# A helical minibinder against a HEPN domain protein

The target, a HEPN domain-containing protein from Chloroflexota (possibly one domain of it): MPELSKKDEDRLIRYRSQSLRFLQDAMDQIRTGRWDRCEEFLWGSLTLAVKGVALGRGRELDGTKAVEDYAHELGQENRDRRIREAFLKLKNFGETAELVNESRIRADHLVATLEDVTGAVDKLWDLAPGGDMLSRLLRGELDQPDELEEMDGGFER

The starting binder, of 85 residues: SIAEEIYEIVLKAIEKMSLRALYVALGALLAALIRAKRSGGPNPKIIEYLKELIKEAEKKIKEAAEEQGLPPSFSWEDWEEEWRR

Predicted complex (target, then binder):
């Protein structure tokens, strides 16, 4: 993989934390039945994950269409249906927000979509280069090397 | 317990982390929390500890970013602006 600039590496790190924060927020909204908020958070989480993978490969994705197209490409490349279909499934999510009195079967579909998007986001972050930084942080904590401390601001006991 | 010991170690480490390290740690903690929730989490104390560590990491990020004049993370409003391009 091409090496990332420090600026792009920092953006990738922040994208990951925010994407996962959105995903956690979506999981919380499912309990309250706020399906429109859940969709917004899932959309944000998925979008940042796709942009994160692209950024790790030296690509900037501009606009919704570019993000959705790249997600489809990543799904095909990795033979992962959840990634390939995630935005399509999420698009249908919003229609059910207007059907307040829908059957429990429709609630089950929304939960299933949450599960599929969660799996897609999790896989996408496995594809991005962020795992190298975590591994270096943990090794520094176990070995406590001065180089990691200086880079990460002093991981001390 | 082992979980409590790990919680204390990570909590103390968060106090000393750079802004960059805090974001890395936050991502790892969130990933761990999400995975614990998906599996049904065998120990509700683990979920509680993860939530507390995430809260502390977010607090420290906010403090460090404000000191540097930076936003602590994407807000929903900032995210929409980035997205609408």

The site was largely helical. Binder helix 2 lay along target Ile13, Ser17, Leu20 and Met27, with salt bridges at both ends. Binder helix 4 presented tryptophans to a patch around target Phe22 and Trp43. Nothing was measured: a model predicted every structure and every effect on binding. Each candidate applied script-chosen edits to the best design so far.

## Helix 2 and its flanking contacts

The first candidate was R20G/R35V/E82D. Binder Arg20 had formed salt bridges with target Glu9 and Asp10, Arg35 had paired with target Asp122, and Glu82 had hydrogen-bonded to target Tyr15. Predicted affinity fell sharply, and the binder could not be placed reliably. Removing charge pairs from both ends of helix 2 was a plausible cause.

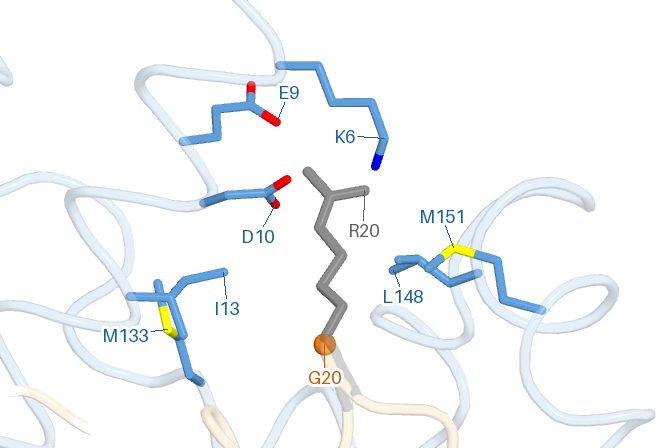
R20G near target Lys6, Glu9, Asp10 and Ile13, with the old side chain gray, the new residue orange and target residues blue. Each close-up shows one of several predicted models, with close polar atoms joined by dashes; the text goes by what most predictions agree on, which may be fewer bonds.

In K16R/V24W/E82Q, binder Lys16 had lacked a steady partner, Val24 had nestled against target Ile13, Met133 and Leu137, and Glu82 had bonded to target Tyr15. The candidate ranked lower. The tryptophan additionally reached target Gly130 and Leu134, but the binder shifted and the Tyr15 bond vanished. The ring may have been too bulky for the original fit.

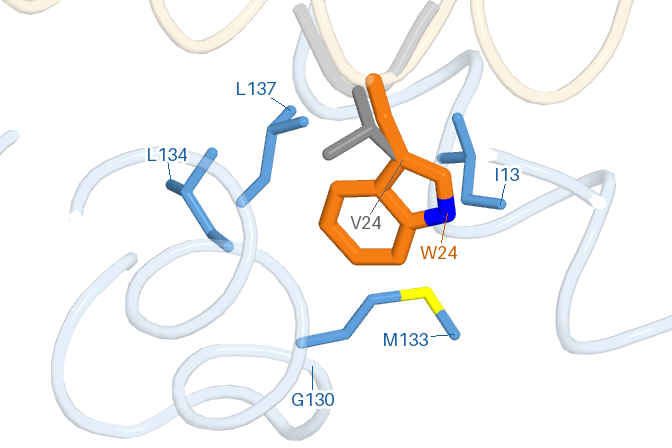
V24W among target Ile13, Met133, Leu134 and Leu137.

Y23S/R35N removed a ring resting on target Ile13 and Arg14, along with the bridge to target Asp122. It was predicted to be strongly deleterious. No dependable pose emerged; the short polar replacements probably could not reproduce either contact.

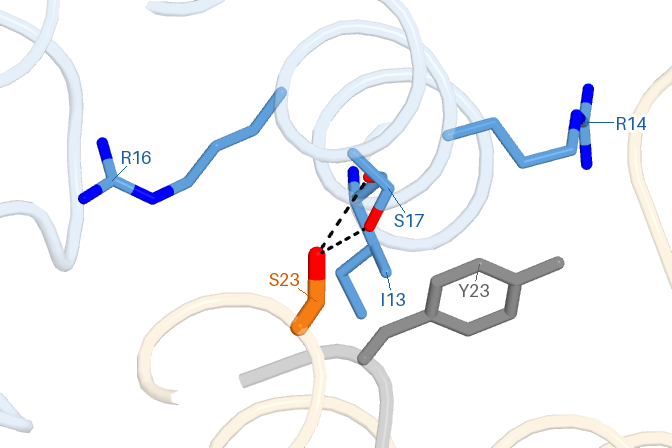
Y23S beside target Ile13 and Arg14.

G27A/A28P/A31T altered the middle of helix 2. Binder Gly27 had made a backbone hydrogen bond to target Arg16, which binder Ala28 and Ala31 only grazed. Predicted affinity fell. The proline met target Leu134, but the hydrogen bond disappeared and binder Leu30 left target Ser17. Added bulk or helix distortion by proline could have been responsible.

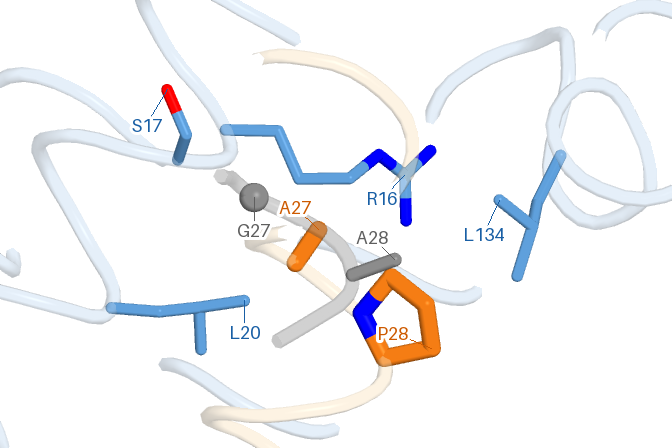
G27A/A28P near target Arg16, Ser17, Leu20 and Leu134.

M17K/E82F changed a loop methionine with no lasting contact and the glutamate bonded to target Tyr15. The pair was predicted to weaken binding. The new ring merely brushed target Lys51, while binder Trp76 gained target Phe41. These contacts perhaps failed to repay the lost hydrogen bond.

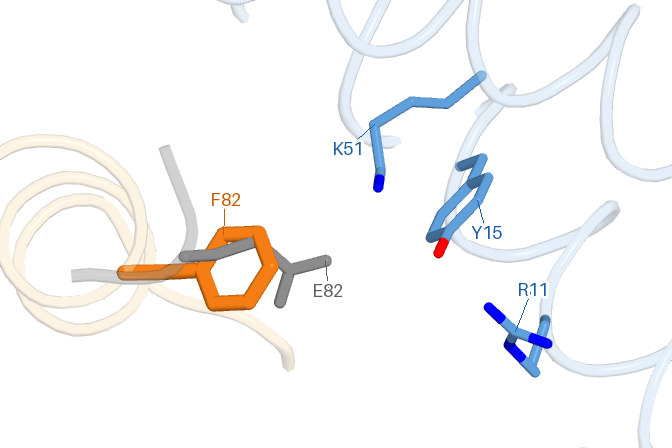
E82F near target Arg11, Tyr15 and Lys51.

Before L26F/I54M/R85A, binder Leu26 had rested on target Ser17, while Ile54 and Arg85 had skimmed target Arg21 and Gly63, respectively. This candidate ranked far lower and had no trustworthy pose. Crowding by phenylalanine was possible, though no contacts were available to confirm it.

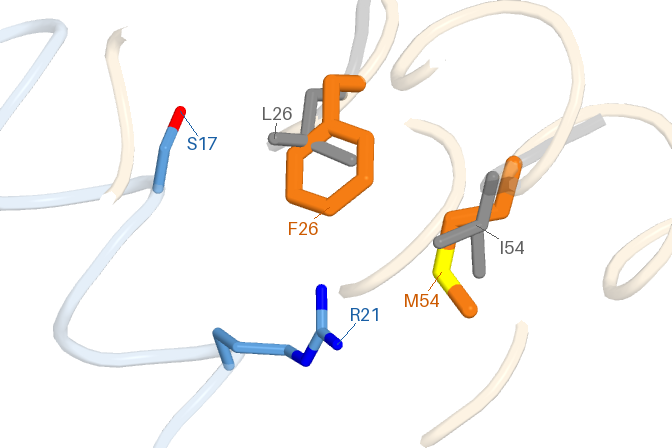
L26F/I54M beside target Ser17 and Arg21.

## The basic end of helix 2

A21D/A28R/R38M replaced alanines lightly touching target Leu137 and Arg16/Leu134, respectively, and an arginine lying on target Thr118 near the like-charged target Arg82. The combination was predicted to be deleterious. Binder Met38 kept the Thr118 contact and Arg28 hydrogen-bonded to the backbone of target Gly131, but the binder moved and its Val24 lost target Met133. Accommodating a long side chain at position 28 may have disturbed the packing.

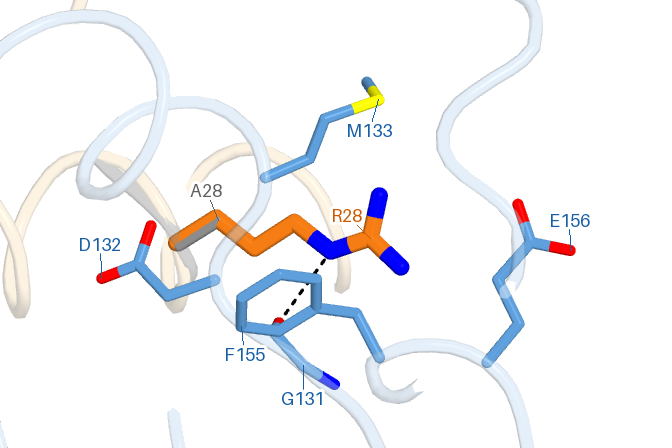
A28R near target Gly131, Asp132 and Met133, with the old binder superimposed on the new pose.

R35M/R38F put hydrophobic residues in place of the arginines contacting target Asp122 and Thr118. Predicted affinity dropped steeply, leaving the pose uncertain. The target's local acidity probably favored some positive charge here.

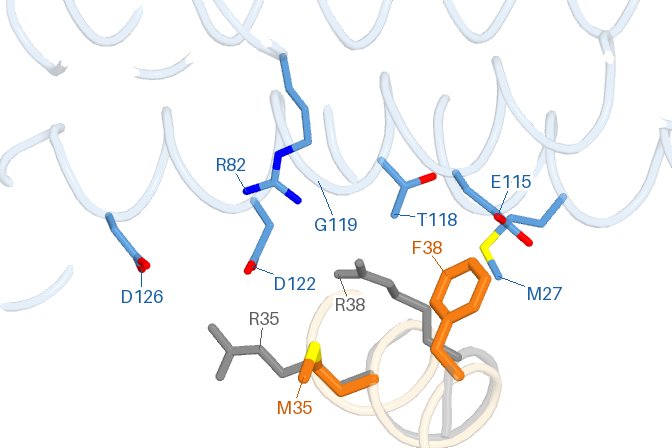
R35M/R38F near target Arg82, Thr118 and Asp122, with the candidate superimposed on the earlier pose.

## The middle of helix 2 and its surroundings

G27A/R35K/W76Y made conservative changes to residues contacting target Arg16, Asp122 and Phe22/Glu40, respectively. It was predicted to weaken binding greatly, and no clear docking arrangement remained. Preserving charge and aromatic character was apparently insufficient, although no single edit could be blamed.

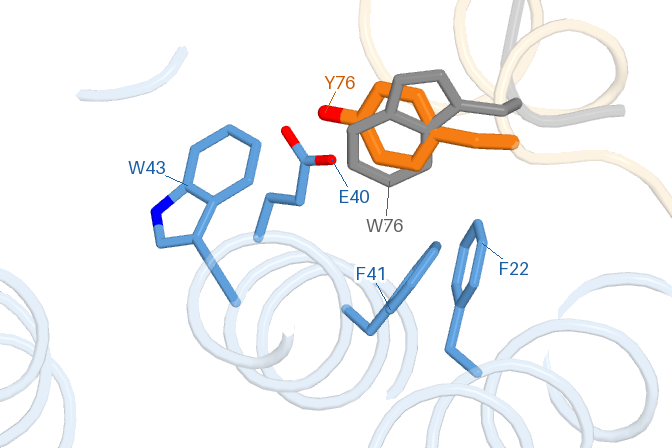
W76Y near target Phe22, Glu40 and Trp43.

G27L/W79N enlarged the glycine facing target Arg16 and shrank a tryptophan lying against target Phe22, Trp43, Thr47 and Leu48. The candidate ranked much lower, with its placement unresolved. Crowding at one helix and lost hydrophobic burial at the other were both plausible.

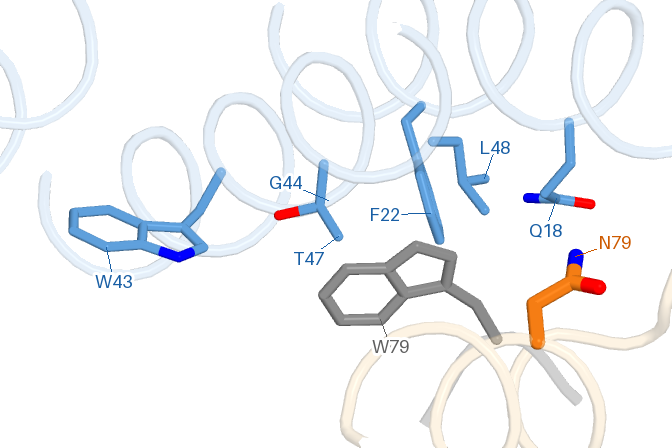
W79N among target Phe22, Trp43, Thr47 and Leu48.

K16R/G27N changed the unpartnered lysine and the glycine bonded to target Arg16. Predicted affinity declined. Binder Arg16 scarcely reached target Arg157, while binder Asn27 and Tyr23 gained hydrogen bonds to target Ser17. These may not have compensated for losing the glycine's close approach and backbone bond.

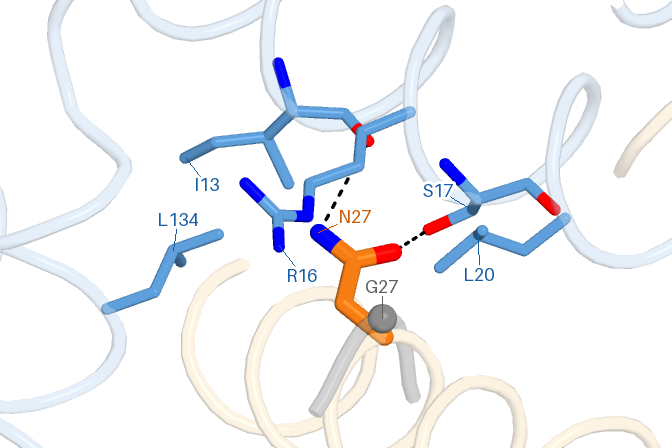
G27N beside target Arg16, Ser17 and Leu20.

K16H/S18H/L33T altered two residues without steady contacts and a leucine resting against target Gln24. The predicted effect was severely deleterious. With no reliable pose, the cause remained unclear, though threonine generally suits helices less well than leucine.

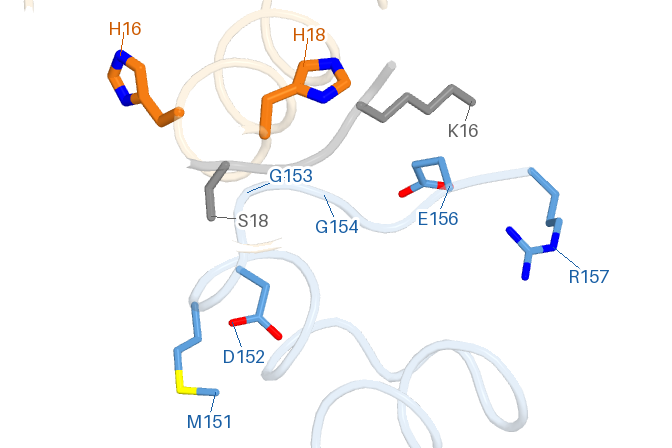
K16H/S18H near target Met151, Asp152, Glu156 and Arg157, with the candidate overlaid on the earlier pose.

## The aromatic contacts and the rim

Y23W/S73I enlarged the ring on target Ile13 and Arg14 and replaced a loop serine grazing target Gln18. Predicted affinity rose, making this the best design so far. Binder Trp23 lay against target Arg14 and Ser17, and both it and binder Gly27 made backbone hydrogen bonds to that serine. Binder Ile73 still only grazed its neighbor. The rearranged contacts may have helped, but the two edits were not tested separately.

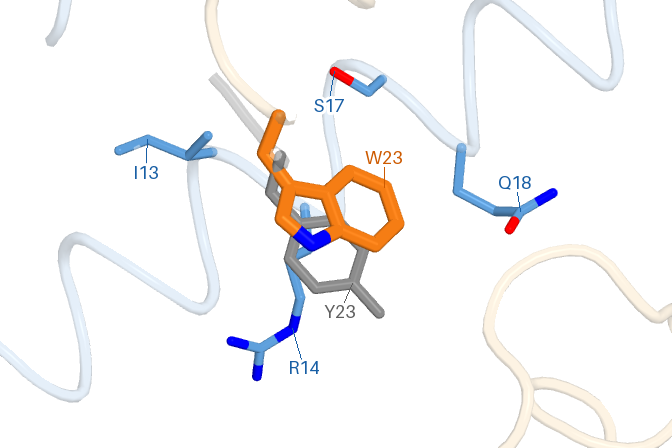
Y23W near target Ile13, Arg14 and Ser17.

V24F/W79Y/W83V was applied to that design. There, binder Val24 had touched target Ile13, Met133, Leu137 and Leu142; Trp79 had met target Tyr15 and Leu48; and Trp83 had met target Trp43 and Thr47. The candidate ranked lower. The phenylalanine traded target Leu142 for Leu134, the tyrosine moved to target Gln18 and Phe22, and the valine added target Leu48. Binder Arg35 and Glu82 gained salt bridges to target Asp122 and Arg11, but a poorer hydrophobic fit may have outweighed them.

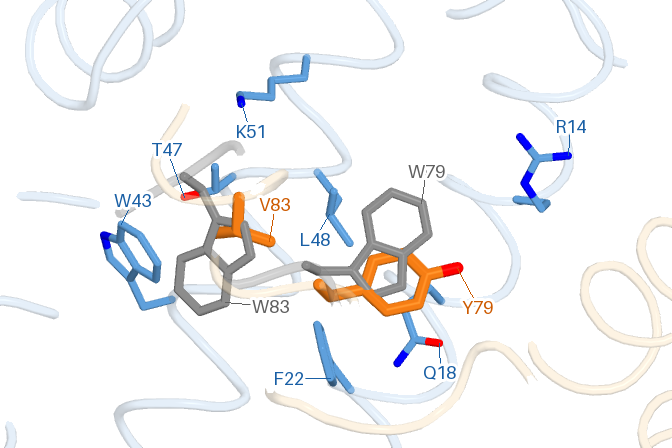
W79Y/W83V near target Gln18, Phe22, Trp43 and Leu48.

W23Y/K37Q/E80F reverted the tryptophan on target Arg14 and Ser17, replaced a lysine touching target Met27 and paired with target Asp28, and changed a glutamate with no steady partner. It was predicted to strengthen binding and became the best design so far. In a shifted pose, binder Tyr23 returned to target Ile13 and Arg14. Binder Gln37 kept target Met27 and hydrogen-bonded to target Gln24 and Arg31, while binder Phe80 met target Trp43. A neutral amide beside an arginine and the added aromatic packing could each have contributed.

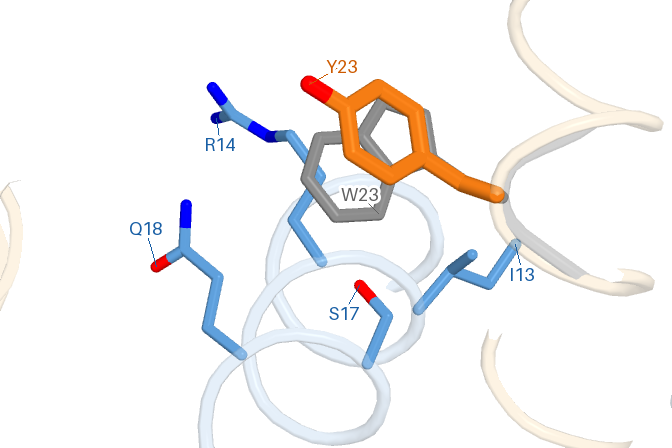
W23Y near target Ile13, Arg14 and Ser17.

In S18N/A25I/E48R, binder Ser18 had brushed target Leu142 and Asp143, Ala25 had brushed target Leu137, and Glu48 had made no lasting contact. The edits were predicted to be about neutral and were not kept. The asparagine bonded to the backbone of target Gln144, the isoleucine settled against target Leu137, and binder Glu77 paired with target Arg37. The contacts did not explain why these additions brought no gain.

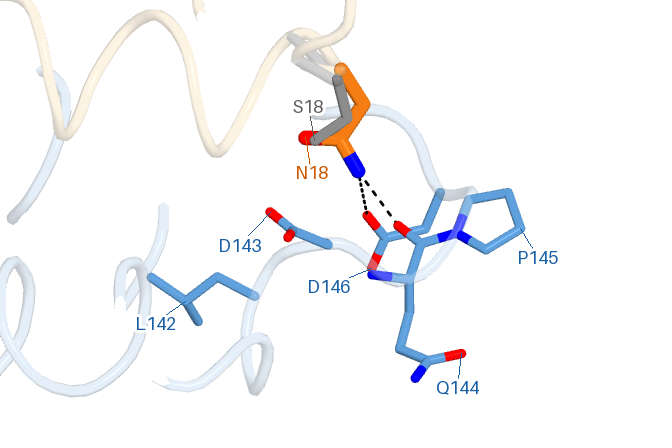
S18N near target Leu142, Asp143 and Gln144.

## The whole interface

The best design overall carried K37Q/S73I/E80F. It ranked far higher than the start, with a confidently predicted interface.

Its sequence: SIAEEIYEIVLKAIEKMSLRALYVALGALLAALIRAQRSGGPNPKIIEYLKELIKEAEKKIKEAAEEQGLPPIFSWEDWFEEWRR

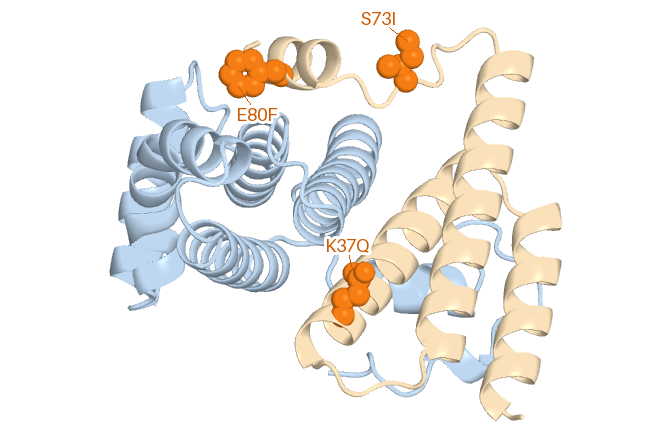
The final complex, with the target pale blue, the binder pale orange and the K37Q/S73I/E80F side chains as orange spheres.

Because edits always came in groups, preferences at single positions remained inferences. Along binder helix 2, the predictions favored a positive Arg20 facing target Glu9 and Asp10, an aromatic ring at 23, a compact hydrophobic residue at 24, and glycine and alanine at 27 and 28. Aliphatic residues at 26, 30, 33 and 34 lined the target helix, and neutral, polar Gln37 suited target Gln24 and Arg31. Elsewhere, binder Glu58 paired with target Arg21, and binder rings at 74, 76, 80 and 83 covered target Gln18, Phe22, Trp43 and Lys51.

The predictions disfavored candidates that enlarged binder positions 24 or 26–28, shrank the helix 4 tryptophans, or replaced the helix 2 arginines. That included binder Arg35, although its salt bridge was absent from the final interface. Overall, they favored a close-fitting helix 2 with basic ends, together with broad aromatic coverage around target Trp43.